Researcher: The target is the putative N-acetyltransferase YjcF from Finegoldia.

Target sequence: MNTIIKPFDKLTTQELFNIYKLRVDVFVVEQQCPYHEVDDIDTISHHIYLQNDNSKILAYCRLYKIEDTFHIGRVIASERRKGYGTQIMKTALEFAGQTLHADTIIIEAQTYAQKFYEKLGFTQTSEPFDEDGIPHIQMKYIVS

Starting minibinder: QRYSADGRHEIAVLEGDVAEVEEQLRRAEADRAPYPEIRRIAMKLLRLRRLLEMVKADASGQGSGMLPLSRR

All structures here, and all judgements of whether binding rises, falls or holds, are computed rather than measured.

Do M54Y, M66W and R72Y together favour binding or disfavour it? The binder's Met54 lies against the target's Glu30 and Gln31, Met66 against its Leu22 and Ile76 to Ser78, and Arg72 pairs with its Glu131.

Modeller: They strongly disfavour it in the prediction, and no reliable pose emerges. Three aromatic rings may crowd these sites, and a charge pair is sacrificed, but the effects cannot be separated.

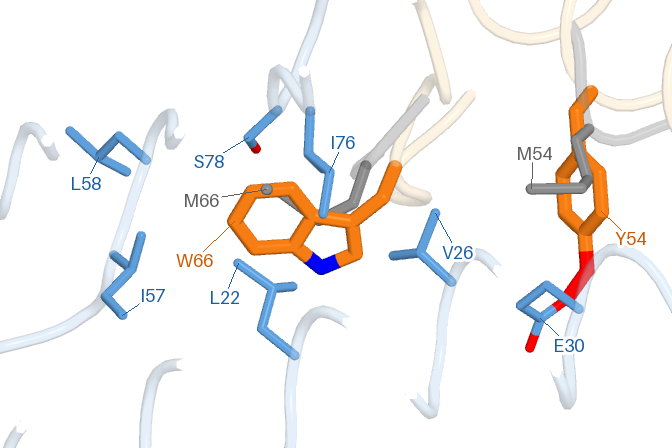
M66W and M54Y near the target's Leu22, Glu30 and Ile76, with old side chains gray, new ones orange and target residues blue. The close-ups each come from a single predicted structure, whose polar contacts are dashed; the description keeps to bonds found in a majority of the models.

Researcher: Evaluate A5I, L14Y and G65F. In the first helix, Ala5 grazes the target's Arg80 and Leu14 rests on its Tyr112. The loop residue Gly65 hydrogen-bonds to the backbone of the target's Glu79.

Modeller: Predicted affinity falls sharply, leaving the binder's placement uncertain. All three add bulk, and losing glycine may also restrict the loop.

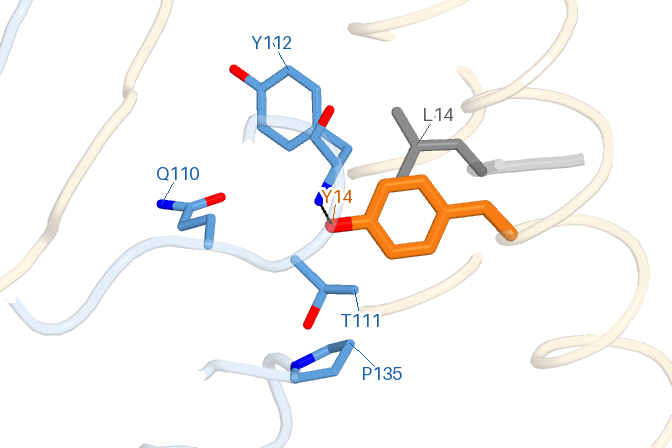
L14Y beside the target's Thr111, Tyr112 and Pro135.

Researcher: How would binding shift with G65T, M66I and R72N? These loop positions hold the target's Glu79 backbone, its Leu22 patch and its Glu131, respectively.

Modeller: It is predicted to weaken. Thr65 loses the backbone bond, and Ile66 keeps only the target's Ile76 and Ala77. Asn72 hydrogen-bonds to the target's Glu108 and Glu131 but cannot form a salt bridge. Any of these losses could matter.

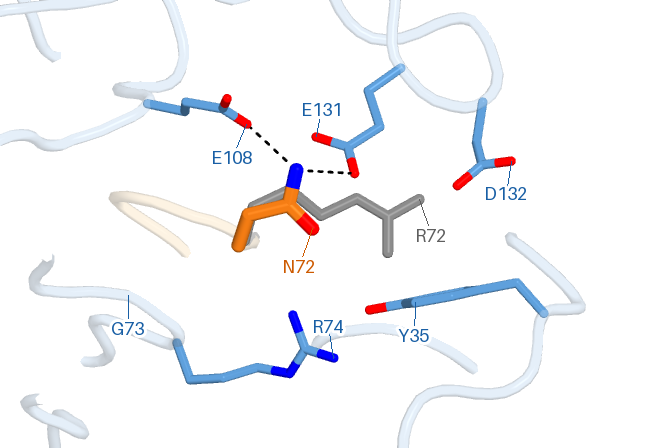
R72N near the target's Arg74, Glu108 and Glu131.

Researcher: Is the target predicted to be bound less tightly after R50H, M54H and L67D? Arg50 and Met54, in the second helix, touch the target's Glu30 to Gln32. Leu67, in the binder's strand, pairs with the backbone of the target's Ala77.

Modeller: Yes, far less tightly by prediction, with no dependable pose. Histidine lacks the reach of arginine or methionine, and aspartate suits strands poorly, so several causes are plausible.

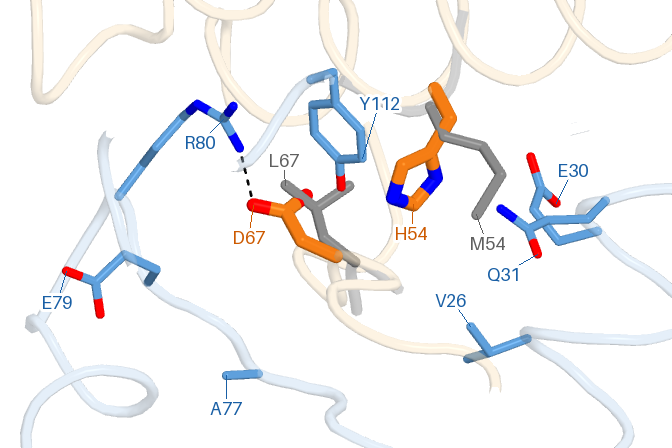
L67D and M54H near the target's Glu30, Gln31 and Ala77.

Researcher: Would A5V alone tighten or loosen the grip? Ala5 only skims the target's Arg80 and Arg81.

Modeller: Neither, the prediction suggests. Valine merely brushes the target's Arg80 and Lys119, probably too peripheral to count. The starting design remains the running best.

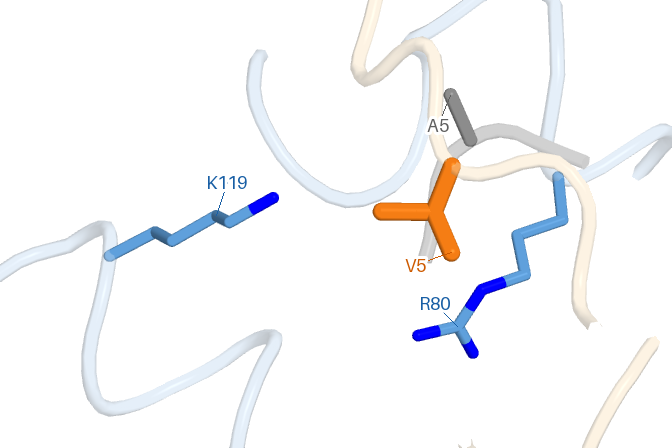
A5V near the target's Arg80 and Lys119.

Researcher: Do Q1R, L69V and R71Q favour binding? Gln1's backbone bonds to the target's Lys119. Leu69, in the strand, nestles against the target's Val75, Phe116 and Tyr117. Arg71 lies among its Phe27, Tyr35 and His136 and pairs with its Asp132.

Modeller: They are predicted to disfavour it, and the pose becomes unreliable. Valine may underfill a hydrophobic site and glutamine gives up a charge, though neither is isolated here.

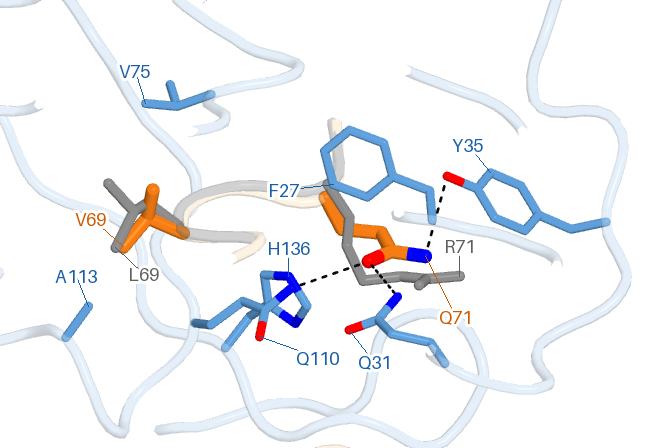
R71Q and L69V among the target's Phe27, Tyr35, Val75 and His136.

Researcher: Evaluate S70T. Ser70 pairs with the backbone of the target's Arg74 and Val75 and hydrogen-bonds to that of its Glu108.

Modeller: There is no discernible effect on predicted affinity, so it is not kept. Thr70 preserves the strand pairing and bonds to the target's Tyr117 instead of Glu108, while the binder's Leu69 loses its bond to Tyr117. It looks like an even exchange.

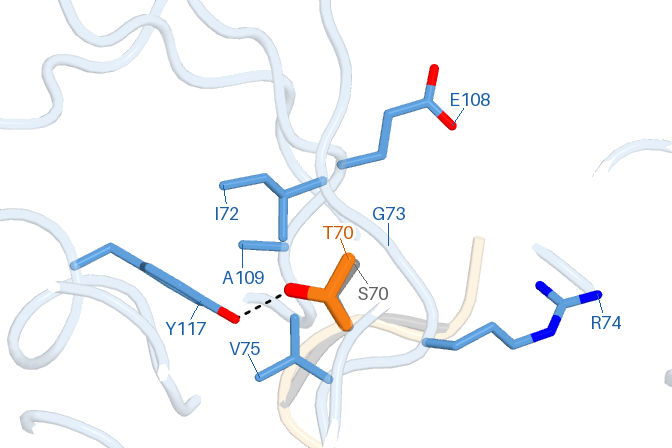
S70T beside the target's Val75, Glu108 and Tyr117.

Researcher: How would binding shift with L51Y? Leu51, in the second helix, leans on the target's Tyr112.

Modeller: It would likely weaken, and the modelled complex is too uncertain to read contacts from. A long, hydroxyl-tipped ring may not fit where leucine does.

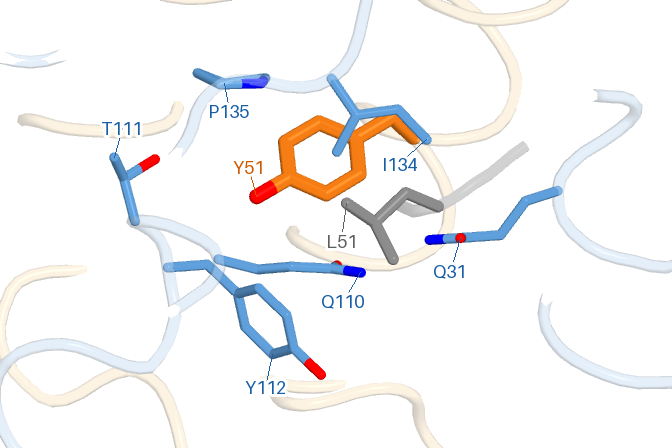
L51Y near the target's Gln31, Tyr112 and Pro135.

Researcher: Is the target expected to be bound less tightly after L69Y? Leu69 touches the target's Val75, Phe116 and Tyr117, and its backbone pairs with the target's Val75 and Gln110.

Modeller: No, more tightly in the prediction, making this the running best. Tyr69 keeps those contacts and also reaches the target's Ala77 and Ala113, suggesting that the ring fills space leucine leaves empty. Elsewhere, the binder's Asp6 gains a salt bridge to the target's Lys119.

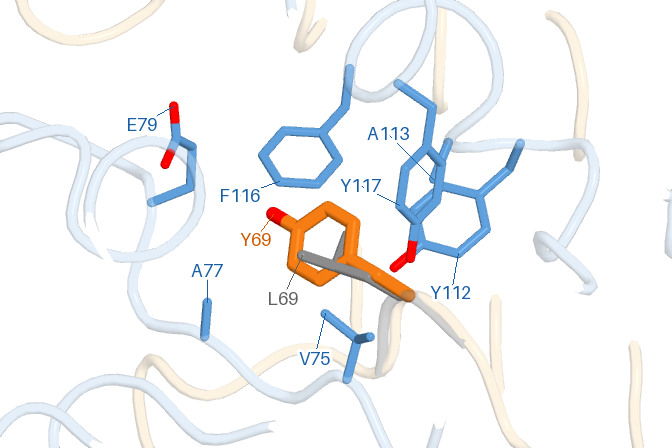
L69Y among the target's Val75, Ala77, Ala113 and Phe116.

Researcher: Would L14F, A59Q and L67F tighten or loosen the grip? Leu14 meets the target's Tyr112, Ala59 in the second helix grazes its Arg80, and Leu67 pairs with its Ala77.

Modeller: They are expected to loosen it greatly, with no trustworthy pose. Extra bulk around the target's Tyr112 and Arg80 could be responsible.

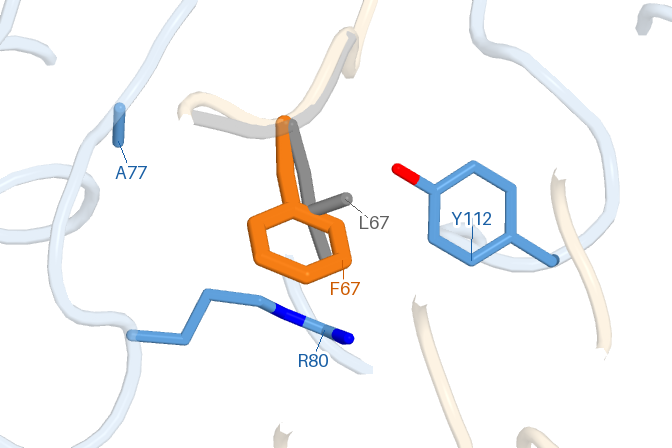
L67F near the target's Ala77, Arg80 and Tyr112.

Researcher: Do V13I, D17Y and L46R favour binding? In the helices, Val13 touches the target's Tyr112, Asp17 hardly reaches its Thr111 and Pro135, and Leu46 skims its Gln32.

Modeller: They favour it, by prediction, and all three join the running best. Ile13 stays on the target's Tyr112, Tyr17 settles against its Thr111 and Pro135, and Arg46 hydrogen-bonds to its Gln32. Longer side chains seem to turn near misses into contacts, though no single mutation can take the credit.

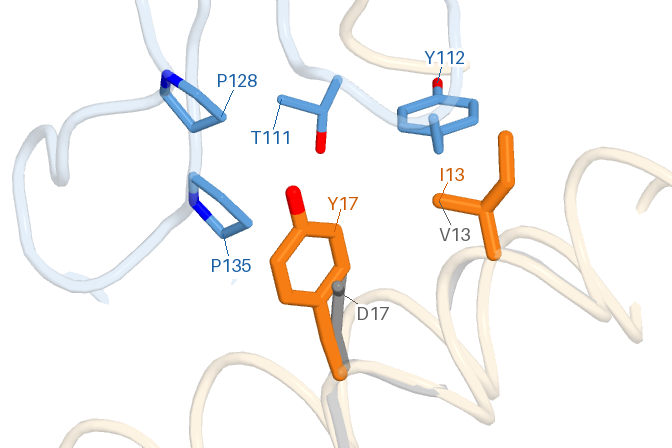
D17Y and V13I beside the target's Thr111, Tyr112 and Pro135.

Researcher: Evaluate G7A. Gly7, in the first helix, has no lasting contact with the target.

Modeller: Predicted affinity is essentially unchanged, and the mutation is left out. Alanine generally suits helices better than glycine, but here it only grazes the target's Arg80.

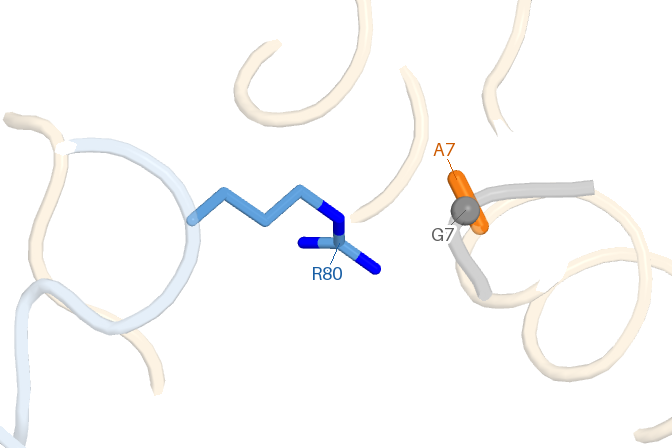
G7A near the target's Arg80.

Researcher: How would binding shift with L48K? Leu48, in the second helix, rests on the target's Pro135.

Modeller: It would probably not shift in the model, so the running best stands. Lys48 keeps that contact, pairs with the target's Asp130 and bonds to its Gly133 backbone. However, the binder's Lys44 loses its own salt bridge to Asp130, so one lysine may simply replace the other.

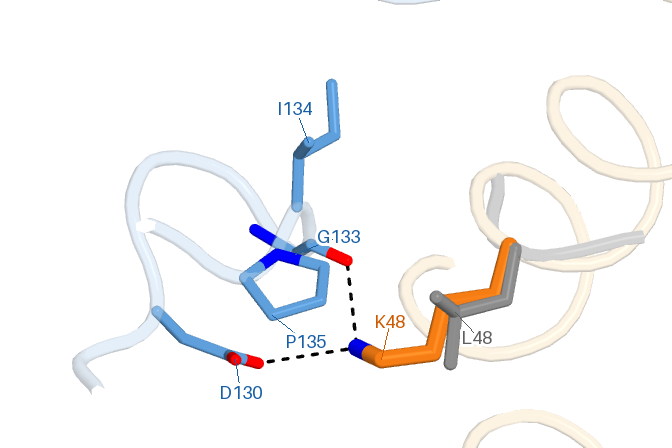
L48K beside the target's Asp130, Gly133 and Pro135.

Researcher: Is the target predicted to be bound less tightly after L48F, M66Y and S70W? Leu48 touches the target's Pro135, Met66 its patch around Leu22 and Leu58, and Ser70 its strand at Val75.

Modeller: Yes, much less tightly as modelled, and no convincing pose remains. Tryptophan may overwhelm a site that accepts serine or threonine, though the other two rings could also interfere.

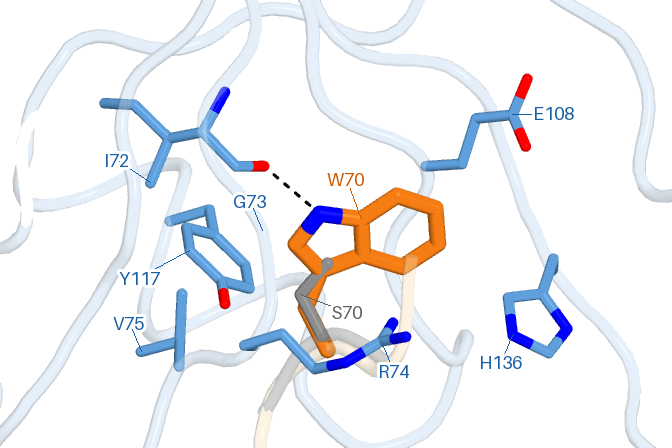
S70W among the target's Arg74, Val75, Glu108 and Tyr117.

Researcher: Would L67F alone tighten or loosen the grip? Leu67's contact is the backbone pairing with the target's Ala77.

Modeller: It is predicted to loosen it. Phe67 keeps the pairing and touches the target's Arg80, but the binder's Met54 comes away from the target's Glu30 and Gln31. The ring may disturb how the second helix sits.

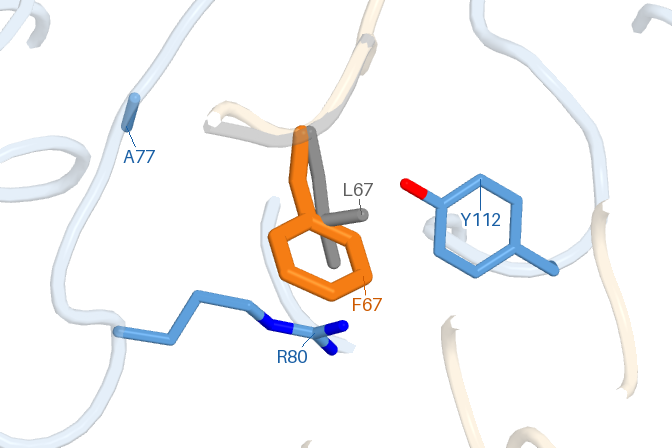
L67F beside the target's Ala77, Arg80 and Tyr112.

Researcher: Do G7A, V21A and L48K together favour binding? Gly7 and Val21, in the first helix, make no steady contact, while Leu48 lies on the target's Pro135.

Modeller: They are predicted to favour it, and this variant becomes the running best. Lys48 bonds to the target's Gly133 backbone and now shares its Asp130 with the binder's Lys44. The binder's Arg71 gains a salt bridge to the target's Glu131, although it and Arg46 lose hydrogen bonds. Neither alanine engages the target, and G7A and L48K were each neutral alone, so the gain may come from V21A or the combination. The contacts don't settle it.

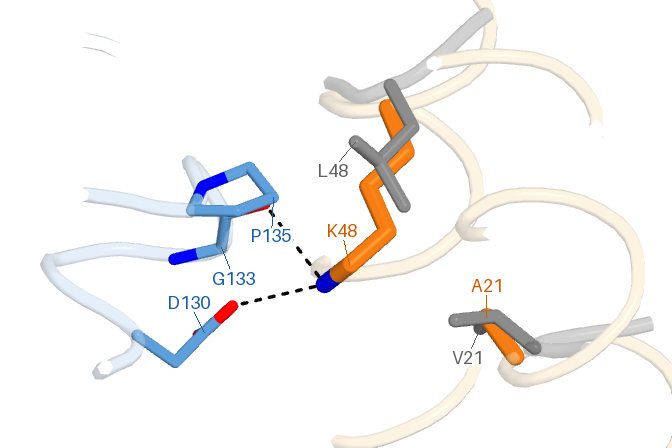
L48K and V21A, with the target's Asp130, Gly133 and Pro135.

Researcher: Evaluate K44R, L51F and R71I. Lys44 pairs with the target's Asp130, Leu51 touches its Tyr112, and Arg71 sits among its aromatic residues, bridging to Glu131 and Asp132.

Modeller: Predicted affinity drops steeply. Arg44 keeps its salt bridge, and Phe51 adds contact with the target's Gln31. Ile71 loses both salt bridges and its contacts with the target's Tyr35 and Ile134. That is a plausible cause, but the ring at 51 is also suspect, given L51Y.

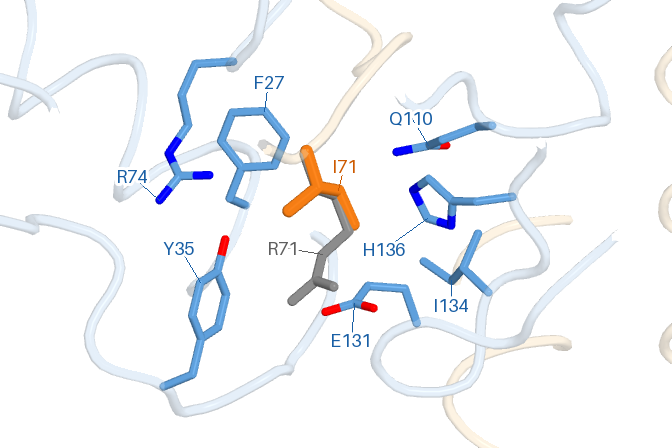
R71I among the target's Phe27, Tyr35, Glu131 and His136.

Researcher: How would binding shift with L14S, R47E and K48D? Leu14 touches the target's Tyr112, Arg47 bonds to its Asp132 backbone, and Lys48 pairs with its Asp130.

Modeller: It is expected to weaken. Ser14 no longer reaches the target, Glu47 loses the hydrogen bond, and Asp48 loses the salt bridge. Two negative charges facing the target's acidic loop probably compound the lost packing.

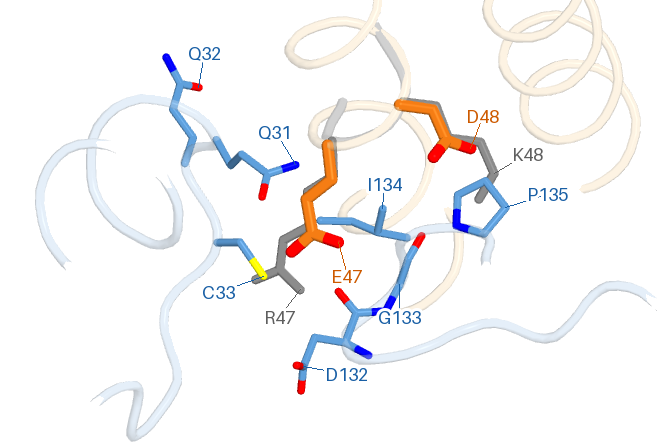
R47E and K48D near the target's Cys33, Asp132 and Gly133.

Researcher: Is the target expected to be bound less tightly if the current running best takes L67F? Leu67 still pairs with the target's Ala77.

Modeller: Yes, far less tightly in this prediction. Phe67 keeps the pairing and touches the target's Arg80 and Tyr112, while the binder's Ser64 and Met66 lose contact with the target's Glu30 and Leu58, respectively. Again, the ring seems to gain contacts at its neighbours' expense.

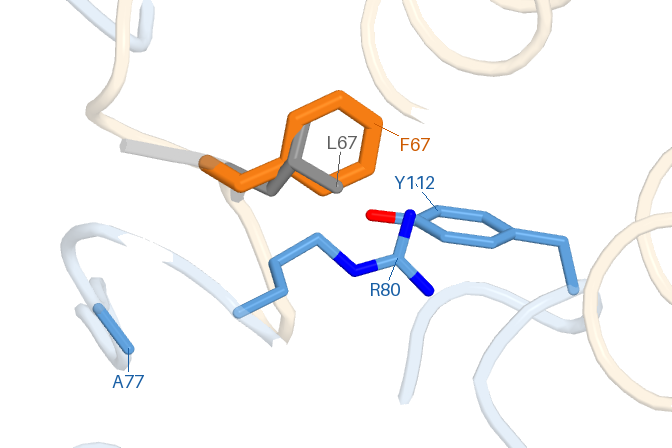
L67F with the target's Ala77, Arg80 and Tyr112.

Researcher: Which design comes out best overall?

Modeller: The one carrying G7A, V13I, D17Y, V21A, L46R, L48K and L69Y. It is predicted to bind far better than the start, with a confidently modelled interface.

Final sequence: QRYSADARHEIAILEGYVAEAEEQLRRAEADRAPYPEIRRIAMKLRRKRRLLEMVKADASGQGSGMLPYSRR

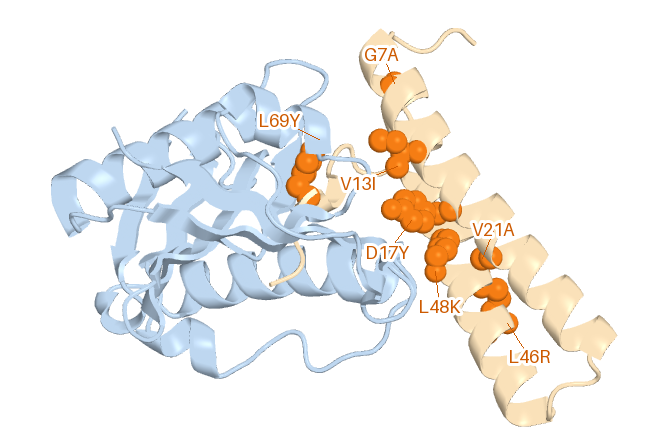
The final complex, with the target pale blue, the binder pale orange and side chains that differ from the start as orange spheres.

Researcher: What does this target want from a binder?

Modeller: The predictions favour a strand at binder positions 67 to 70 that pairs with the target's backbone around Arg74 to Ala77. Along it, they prefer leucine to phenylalanine at 67, tyrosine at 69 to fill the hydrophobic site, and a small hydroxyl side chain at 70. The best design flanks this strand with flexible Gly65 and Met66, and with arginines at 71 and 72 that reach the target's Glu108, Glu131 and Asp132.

On the helices, they favour aliphatic residues at 13, 14, 51 and 55 around the target's Tyr112, and positive charges at 44, 47 and 48 facing its Asp130 to Gly133 loop. Tyr17 against the target's Pro135 belongs to a favoured combination.

They argue against rings at 51 and 67. On the weaker evidence of combined mutations, they also discourage rings at 14, 66 and 70, acids at 47 and 48, and giving up either arginine in the tail.